The surface this nanobody covers combines a row of largely polar strand residues, a loop carrying a tyrosine and a phenylalanine, and a loop near the N-terminus carrying a histidine and an arginine. It belongs to an NPCBM/NEW2 domain-containing protein from Kitasatospora.

Target sequence: MDDLQPVDNHRGKYDRGPQSVNGTLYPTVLSSTCATSTWQLDRQYTRLTVSYGLADSSSSGKTVQMYIELDGTRKLERDVAVGSTTPVDLDVRGVFRITLASNYCYAFGLNNVGAWIDPVVIKAP

Starting nanobody: QVQLQESGGGLVQAGGSLRLSCAVSGITVSILNMYWYRQAPGKQRELVAIIRTSGKTFYADSAKGRFTISRDNTKNTVYLQMDNLKPEDTAVYYCNAERSLSEYWGQGTQVTVSS

Modelled complex:
């Protein structure tokens, strides 16, 4: 995912770079308060690995809706609070497009920042 | 075709209550993030309440403690219960739905709160 640019950004876009999540500084994170971005995989990959959480700058007691869609089918959806990291490993064989969303697009207070930690797609042989 | 139809607006005295309805057709309401917005004359549209697909709710500060968003999946309908209404709540209220990259709007319903 590091070398791929999204083909579509909706509402906002991800920043790439270091983020502190649940007390650990990770060097390769896609983070945003509000982004729904889609990457073109063109059926060239087999696996997606990523962990998710909220950046430590986020307010406690608030959640961010984070989700993954494969070709428009929602495979994962969570309301995510600060204070955890959760690993994900998905089969992406035959997938043309992947969408990652971090949805806290409404200014009802402090910013809460969704974090996709070390997102990697494994190329098909 | 996805359609959102608001109803339940009207004239009410300050301190009174109204329940707005947003009937959804063409898509199952439980897969949508649902929103209530309002717009008073000469003001920008403002977000009032959110109910996510999970059922989790969020409110603007102006609505907290007085308004309640809810969802009835059997009627495919979202509600905004508005209690202790004030003249400053006078506005056109809109329901709004989103899923992924798609967004849908209702036509709006007028709420007028007299003193």
């Amino acid at each position: 995912m590091d070398d791929l640019q999204p083909v579509d950004n909706h509402r906002g876009k991800y920043d790439r770079g270091p983020q502190s999540v649940n007390g650990t500084l990770y060097p390769t994170v896609l983070s945003s308060t509000c982004a729904t971005s889609t990457w073109q995989l063109d059926r060239q990959y087999t696996r997606l690995t990523v962990s998710y959480g909220l950046a430590d700058s986020s307010s406690s007691g608030k959640t961010v809706q984070m989700y993954i869609e494969l070709d428009g089918t929602r495979k994962l959806e969570r309301d995510v609070a600060v204070g955890s990291t959760t690993p994900v490993d998905l089969d992406v064989r035959g997938v043309f497009r992947i969408t990652l969303a971090s949805n806290y697009c409404y200014a009802f207070g402090l910013n809460n920042v969704g974090a996709w930690i070390d997102p990697v797609v494994i190329k098909a042989p | 075709q996805v359609q959102l139809q608001e109803s339940g607006g009207g004239l009410v005295q300050a301190g009174g209550s109204l329940r707005l309805s947003c009937a959804v057709s063409g898509i199952t309401v439980s897969i949508l993030n649902m929103y209530w917005y309002r717009q008073a004359p000469g003001k920008q549209r403002e977000l009032v309440a959110i109910i996510r697909t999970s059922g989790k709710t969020f409110y603007a500060d102006s609505a907290k403690g007085r308004f309640t968003i809810s969802r009835d999946n059997t009627k495919n309908t979202v509600y905004l219960q508005m209690d202790n209404l004030k003249p400053e709540d006078t506005a056109v209220y809109y329901c709004n739905a989103e899923r992924s990259l798609s967004e849908y709007w209702g036509q709006g319903t007028q709420v007028t709160v007299s003193s």

Numbering is sequential along each chain and follows no antibody scheme. The binder's CDR2 lies against target T63, Q65, E77 and D79, while CDR3 reaches target H10, R11, E69 and R74. Residues from CDR1, CDR2 and the framework surround target Y106 and F108.

Each step mutates the reference, meaning the best design so far. All structures and binding effects here are computed predictions that only experiments could confirm.

## Step 1: R99N

The binder bearing R99N is predicted to stick to the target far worse than the reference. In CDR3, R99 sits near target R74, so a neutral asparagine might seem to relieve repulsion. Yet the variant has no reliably modelled position on the target, and the contacts do not explain why. R99 stays.

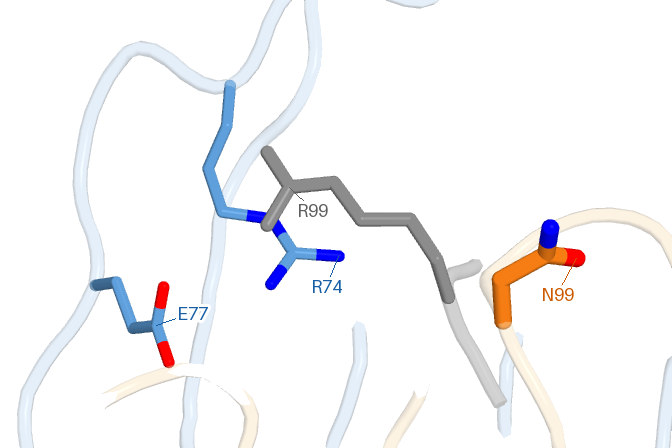
R99N near target R74 and E77, with the old side chain gray, the new one orange and target residues blue. These views use one predicted model apiece and draw its polar contacts as dashes; a bond that most other predictions lack is treated as absent in the text.

## Step 2: K56L

The K56L variant's predicted affinity for the target increases. This CDR2 lysine rests against target T63 and D79 without forming a salt bridge, and leucine keeps only the D79 contact. The site may value nonpolar packing over charge. K56L enters the reference.

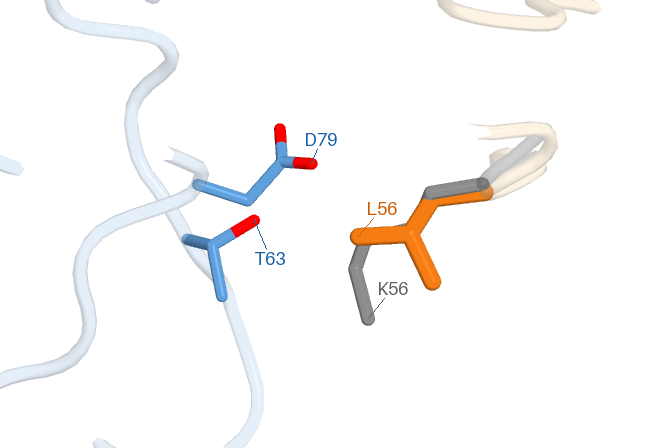
K56L beside target T63 and D79.

## Step 3: L101R

As far as predicted binding goes, L101R is about neutral. In CDR3, leucine lies against target H10 and T36. Arginine keeps H10 and trades T36 for a salt bridge to target D8 and a hydrogen bond to target T38. These bonds may only repay the cost of ordering and desolvating a long, charged side chain. L101 stays.

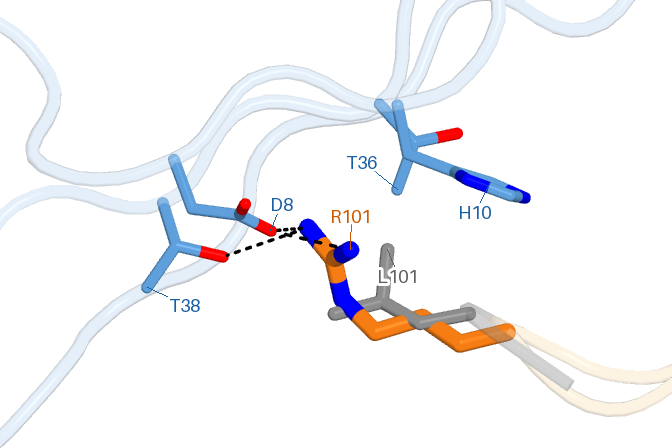
L101R among target D8, H10, T36 and T38.

## Step 4: Y59F

According to the prediction, Y59F makes the binder no better or worse at holding the target. Either ring at this CDR2 position only grazes target F108, so the hydroxyl appears dispensable. The reference keeps Y59.

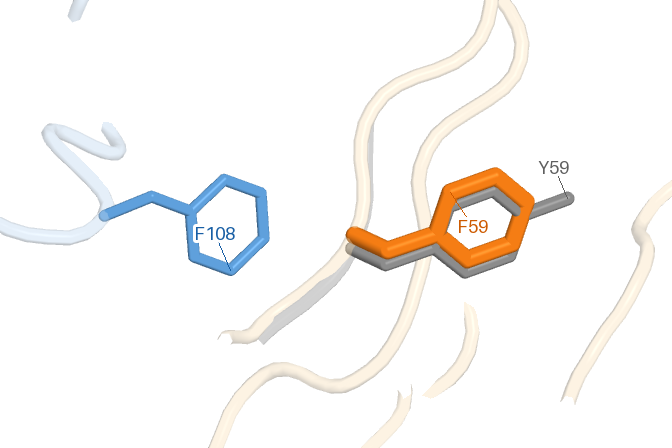
Y59F near target F108.

## Step 5: L101N

The binder bearing L101N is expected to stick about as well as the reference. Asparagine keeps target H10 but loses T36. Elsewhere, binder F58 loses contact with target K62, and binder R99 with target R74. Position 101 seems tolerant of quite different chemistries, and the mutation is not carried forward.

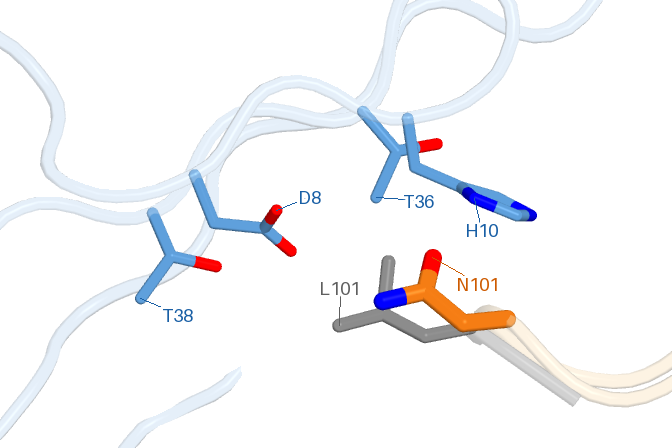
L101N with target D8, H10, T36 and T38.

## Step 6: E98S and S100N

With E98S and S100N together, predicted affinity falls sharply. In the reference's CDR3, E98 forms a salt bridge with target R11 and a hydrogen bond with target N103, while S100 hydrogen-bonds to target E69 and R74. The variant cannot be placed with confidence, and this pair alone cannot show which mutation costs more. Both are dropped.

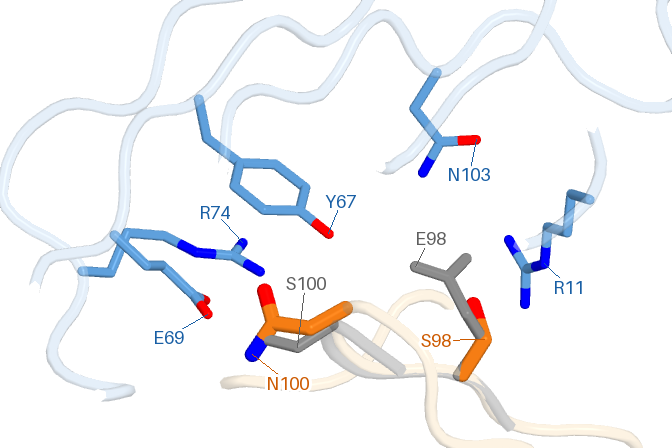
E98S and S100N laid onto the earlier design's pose, with target R11, Y67, E69, R74 and N103.

## Step 7: F58K and Y59F

For predicted binding, F58K with Y59F is detrimental. In CDR2, F58 lies against target K62 and F108, whereas lysine keeps only F108. Position 59 still just brushes that ring. Since Y59F alone is neutral, F58K is the likely cause, perhaps because it brings a positive charge near target K62. Neither is kept.

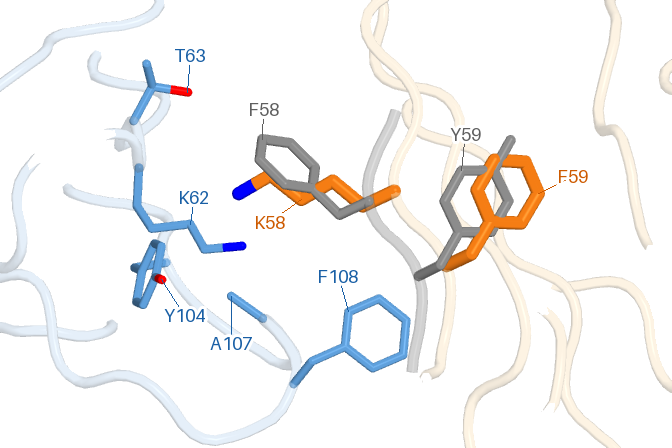
F58K and Y59F with target K62, T63, Y104, A107 and F108.

## Step 8: I50P

In the prediction, I50P leaves the binder's hold on the target about the same. Both isoleucine and proline at this CDR2 position touch target F108. A compact nonpolar side chain may be enough, even with proline's backbone restrictions. I50 stays.

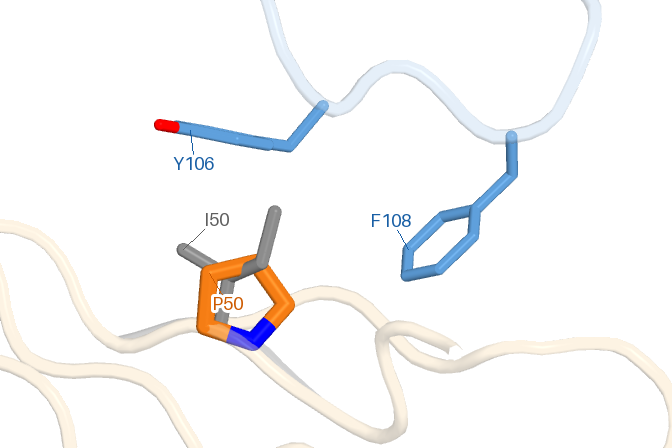
I50P beside target Y106 and F108.

## Step 9: Y59R

The binder bearing Y59R is computed to stick about as well as the reference. Arginine, like tyrosine, hardly reaches target F108, which suggests that this position is peripheral. Binder K64 also no longer sits close to the like charge of target K62, with no evident benefit. The reference is unchanged.

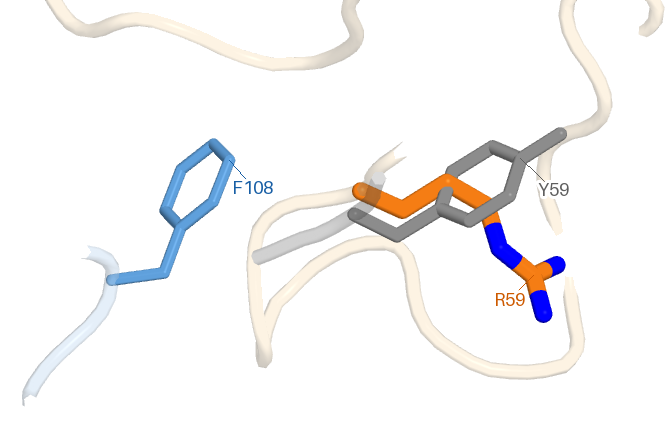
Y59R near target F108.

## Step 10: R52Y and F58W

Predicted affinity drops steeply for the variant with R52Y and F58W. In CDR2, R52 hydrogen-bonds to the backbone and side chain of target T63, lies along V64 and Q65, and forms a salt bridge with D79. Binder F58 covers target K62 and F108. No trustworthy complex emerges for the variant. Lost charge pairing and added bulk are both plausible causes, and both mutations are dropped.

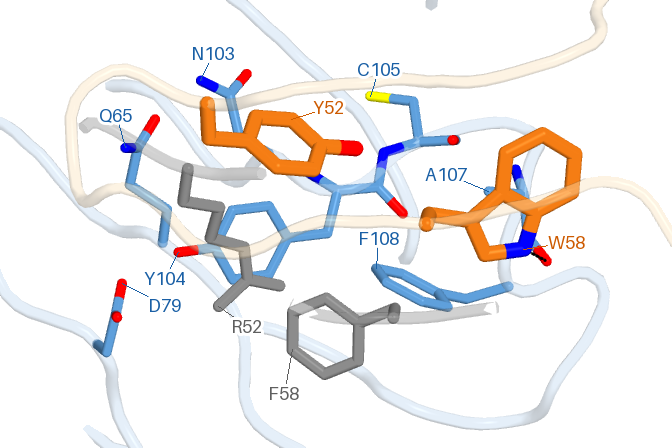
R52Y and F58W with target residues including Q65, D79, Y104 and F108.

## Step 11: S100G

As far as modelled binding goes, S100G is detrimental. Glycine has no hydroxyl, and serine's hydrogen bonds to target E69 and R74 disappear. A new backbone hydrogen bond to target Y67 and a salt bridge from binder E103 to target R11 apparently fail to compensate. S100 stays.

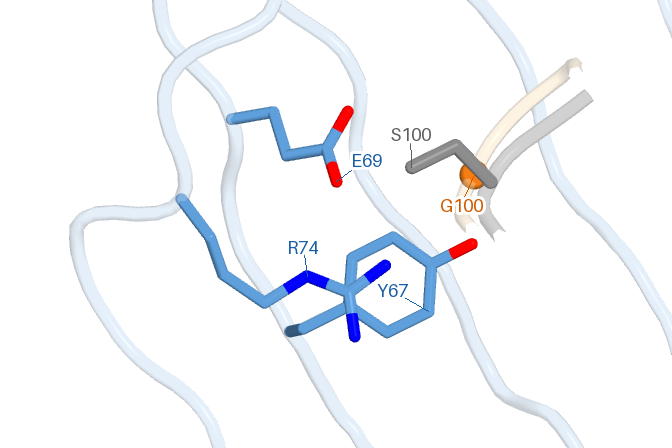
S100G with target Y67, E69 and R74.

## Step 12: E98N

According to the prediction, E98N makes the binder worse at holding the target. Glutamate's salt bridge to target R11 and hydrogen bond to target N103 give way to glancing contacts with those residues and Y106. Binder R99 also loses its packing against target R74. The negative charge probably matters, and E98 is retained.

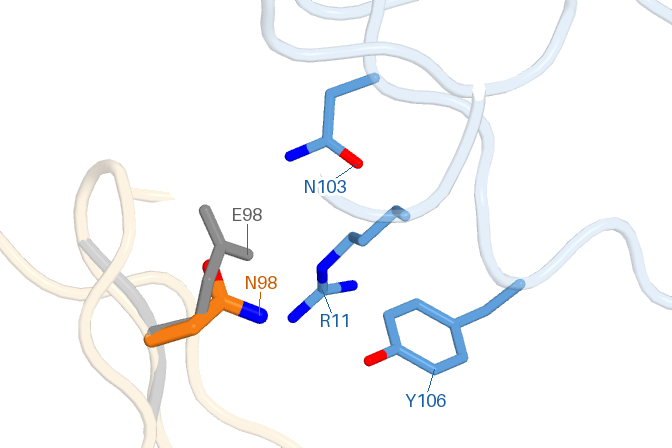
E98N with target R11, N103 and Y106.

## Step 13: R52N and Y59F

The binder bearing R52N and Y59F is predicted to stick far worse than the reference. Arginine's network across target T63, V64, Q65 and D79 shrinks to a hydrogen bond with D79, while position 59 remains marginal. Binder F58 gains target Y104 and binder E103 pairs with target R11, but binder R99 loses target R74. With Y59F neutral alone, the loss points to R52N. Neither is kept.

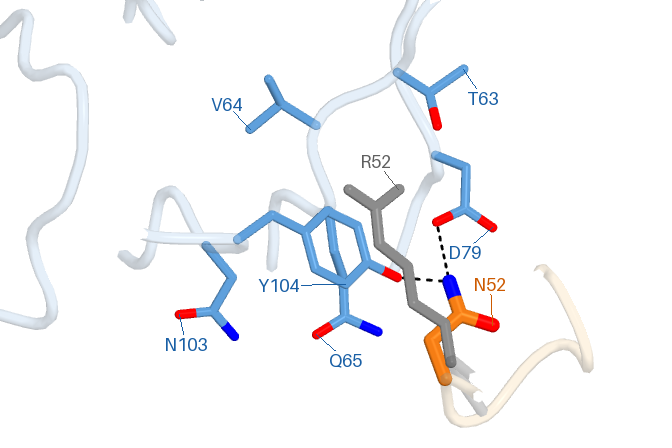
R52N with target T63, V64, Q65, D79, N103 and Y104.

## Step 14: R52V and E98D

Computed affinity decreases with R52V and E98D. Valine scarcely reaches target Q65 and D79 and makes none of arginine's polar bonds. Aspartate preserves the salt bridge to target R11, which binder E103 now also pairs with, but loses the hydrogen bond to target N103. Either mutation could contribute, and both are dropped.

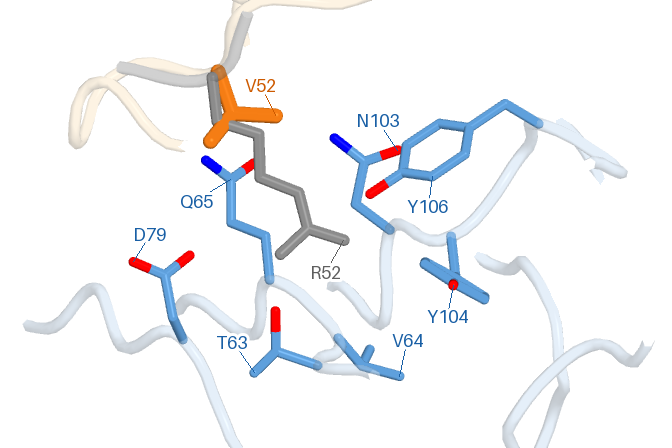
R52V with target residues including T63, V64, Q65 and D79.

## Step 15: F58E

For predicted binding, F58E is beneficial. Glutamate still touches target F108 and forms a salt bridge with target K62, where phenylalanine offers only packing. This pairing seems to outweigh the lost contact between binder R52 and target Q65, and it fits the poorer result with lysine here. F58E joins K56L in the reference.

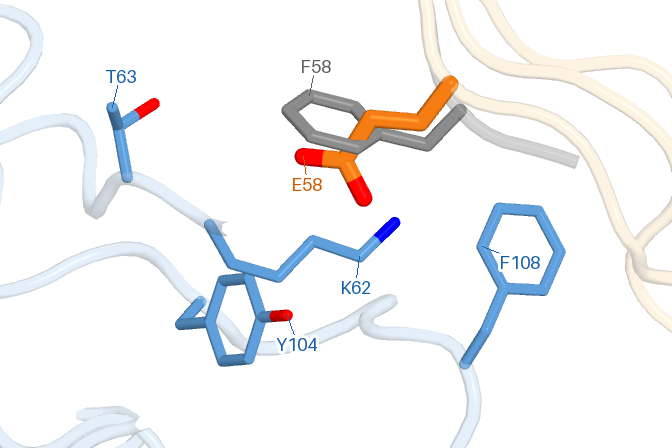
F58E with target K62, T63, Y104 and F108.

## Step 16: S100W

In the prediction, S100W makes the binder much worse at holding the target. Tryptophan leans on target E69 and T99 but loses serine's hydrogen bonds to E69 and R74. Binder L101 loses target T36, while binder L47 gains target A107. Since glycine also does worse, the site appears to favor a small side chain that can hydrogen-bond. S100 stays.

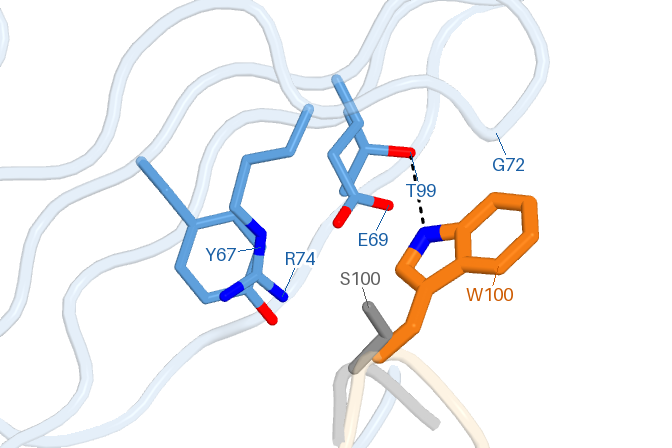
S100W with target Y67, E69, G72, R74 and T99.

## Step 17: Y35M and E58Y

The binder bearing Y35M and E58Y is expected to stick better than the reference. In CDR1, methionine takes over tyrosine's contact with target Y106. Y58 gives up the salt bridge, lies against target K62 and F108, and hydrogen-bonds to the backbone and side chain of target T63. Binder R52 regains target Q65, and binder L101 reaches target N9. The bonds to T63 are a plausible explanation, but neither mutation is tested alone. Both enter the reference.

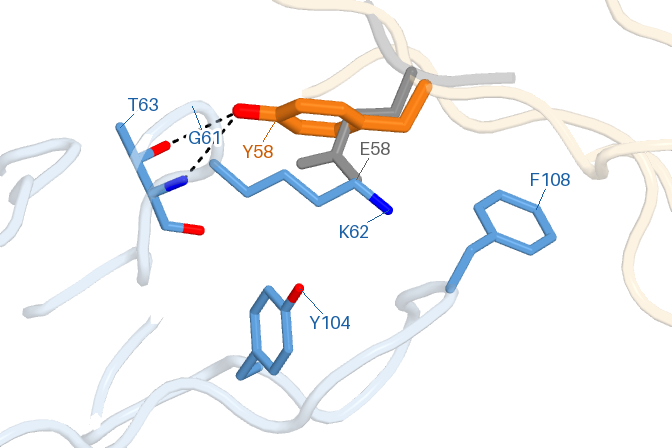
E58Y with target G61, K62, T63, Y104 and F108.

## Step 18: N33Y

The N33Y variant's predicted affinity decreases greatly. In CDR1, N33 hydrogen-bonds to target Q65, and with tyrosine there the binder's placement becomes uncertain. The ring may be too large for a site that accommodates a small amide. N33 stays.

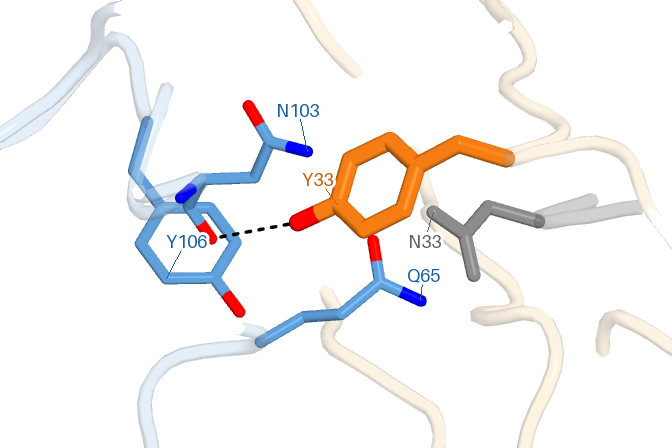
N33Y with target Q65, N103 and Y106.

## The resulting design

The best design carries Y35M, K56L and F58Y relative to the starting nanobody, and its predicted binding is far better, with a confidently modelled interface.

Final sequence: QVQLQESGGGLVQAGGSLRLSCAVSGITVSILNMMWYRQAPGKQRELVAIIRTSGLTYYADSAKGRFTISRDNTKNTVYLQMDNLKPEDTAVYYCNAERSLSEYWGQGTQVTVSS

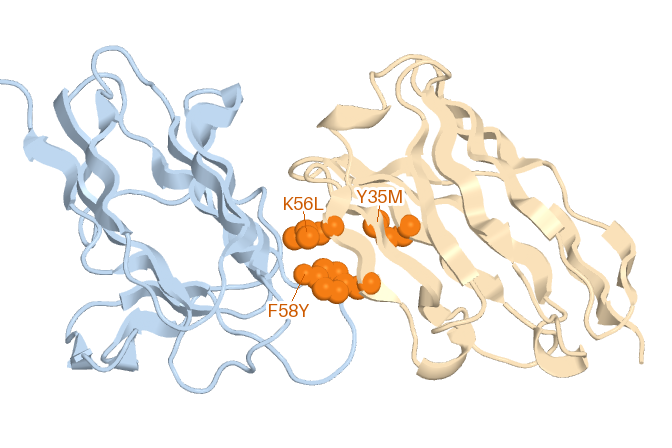
The final complex, with the target pale blue, the binder pale orange and side chains that differ from the start as orange spheres.

## What this target wants

The predictions favor keeping a set of polar anchors on the binder. R52 supplies a long, positive side chain spanning target T63 to D79, and E98 supplies an acid for target R11. S100 offers a small hydroxyl to target E69 and R74, and N33 a compact amide to target Q65. Binder R99 is also favored over asparagine, despite the like charge nearby.

Around these anchors, the predictions favor leucine over lysine at binder position 56. At position 58 they favor a side chain that touches target F108 and also makes a polar bond: glutamate to target K62 or, better still when accompanied by M35, tyrosine to target T63. Nonpolar binder residues M35, L47, I50 and A60 cover target Y106 and F108 in the final model. The substitutions tried alone at binder positions 50, 59 and 101 make little predicted difference.

The changes to avoid in the binder, on these predictions, are replacing R52, neutralizing E98 or R99, putting lysine at 58, removing the hydroxyl at 100, and placing a large ring at 33 or 100.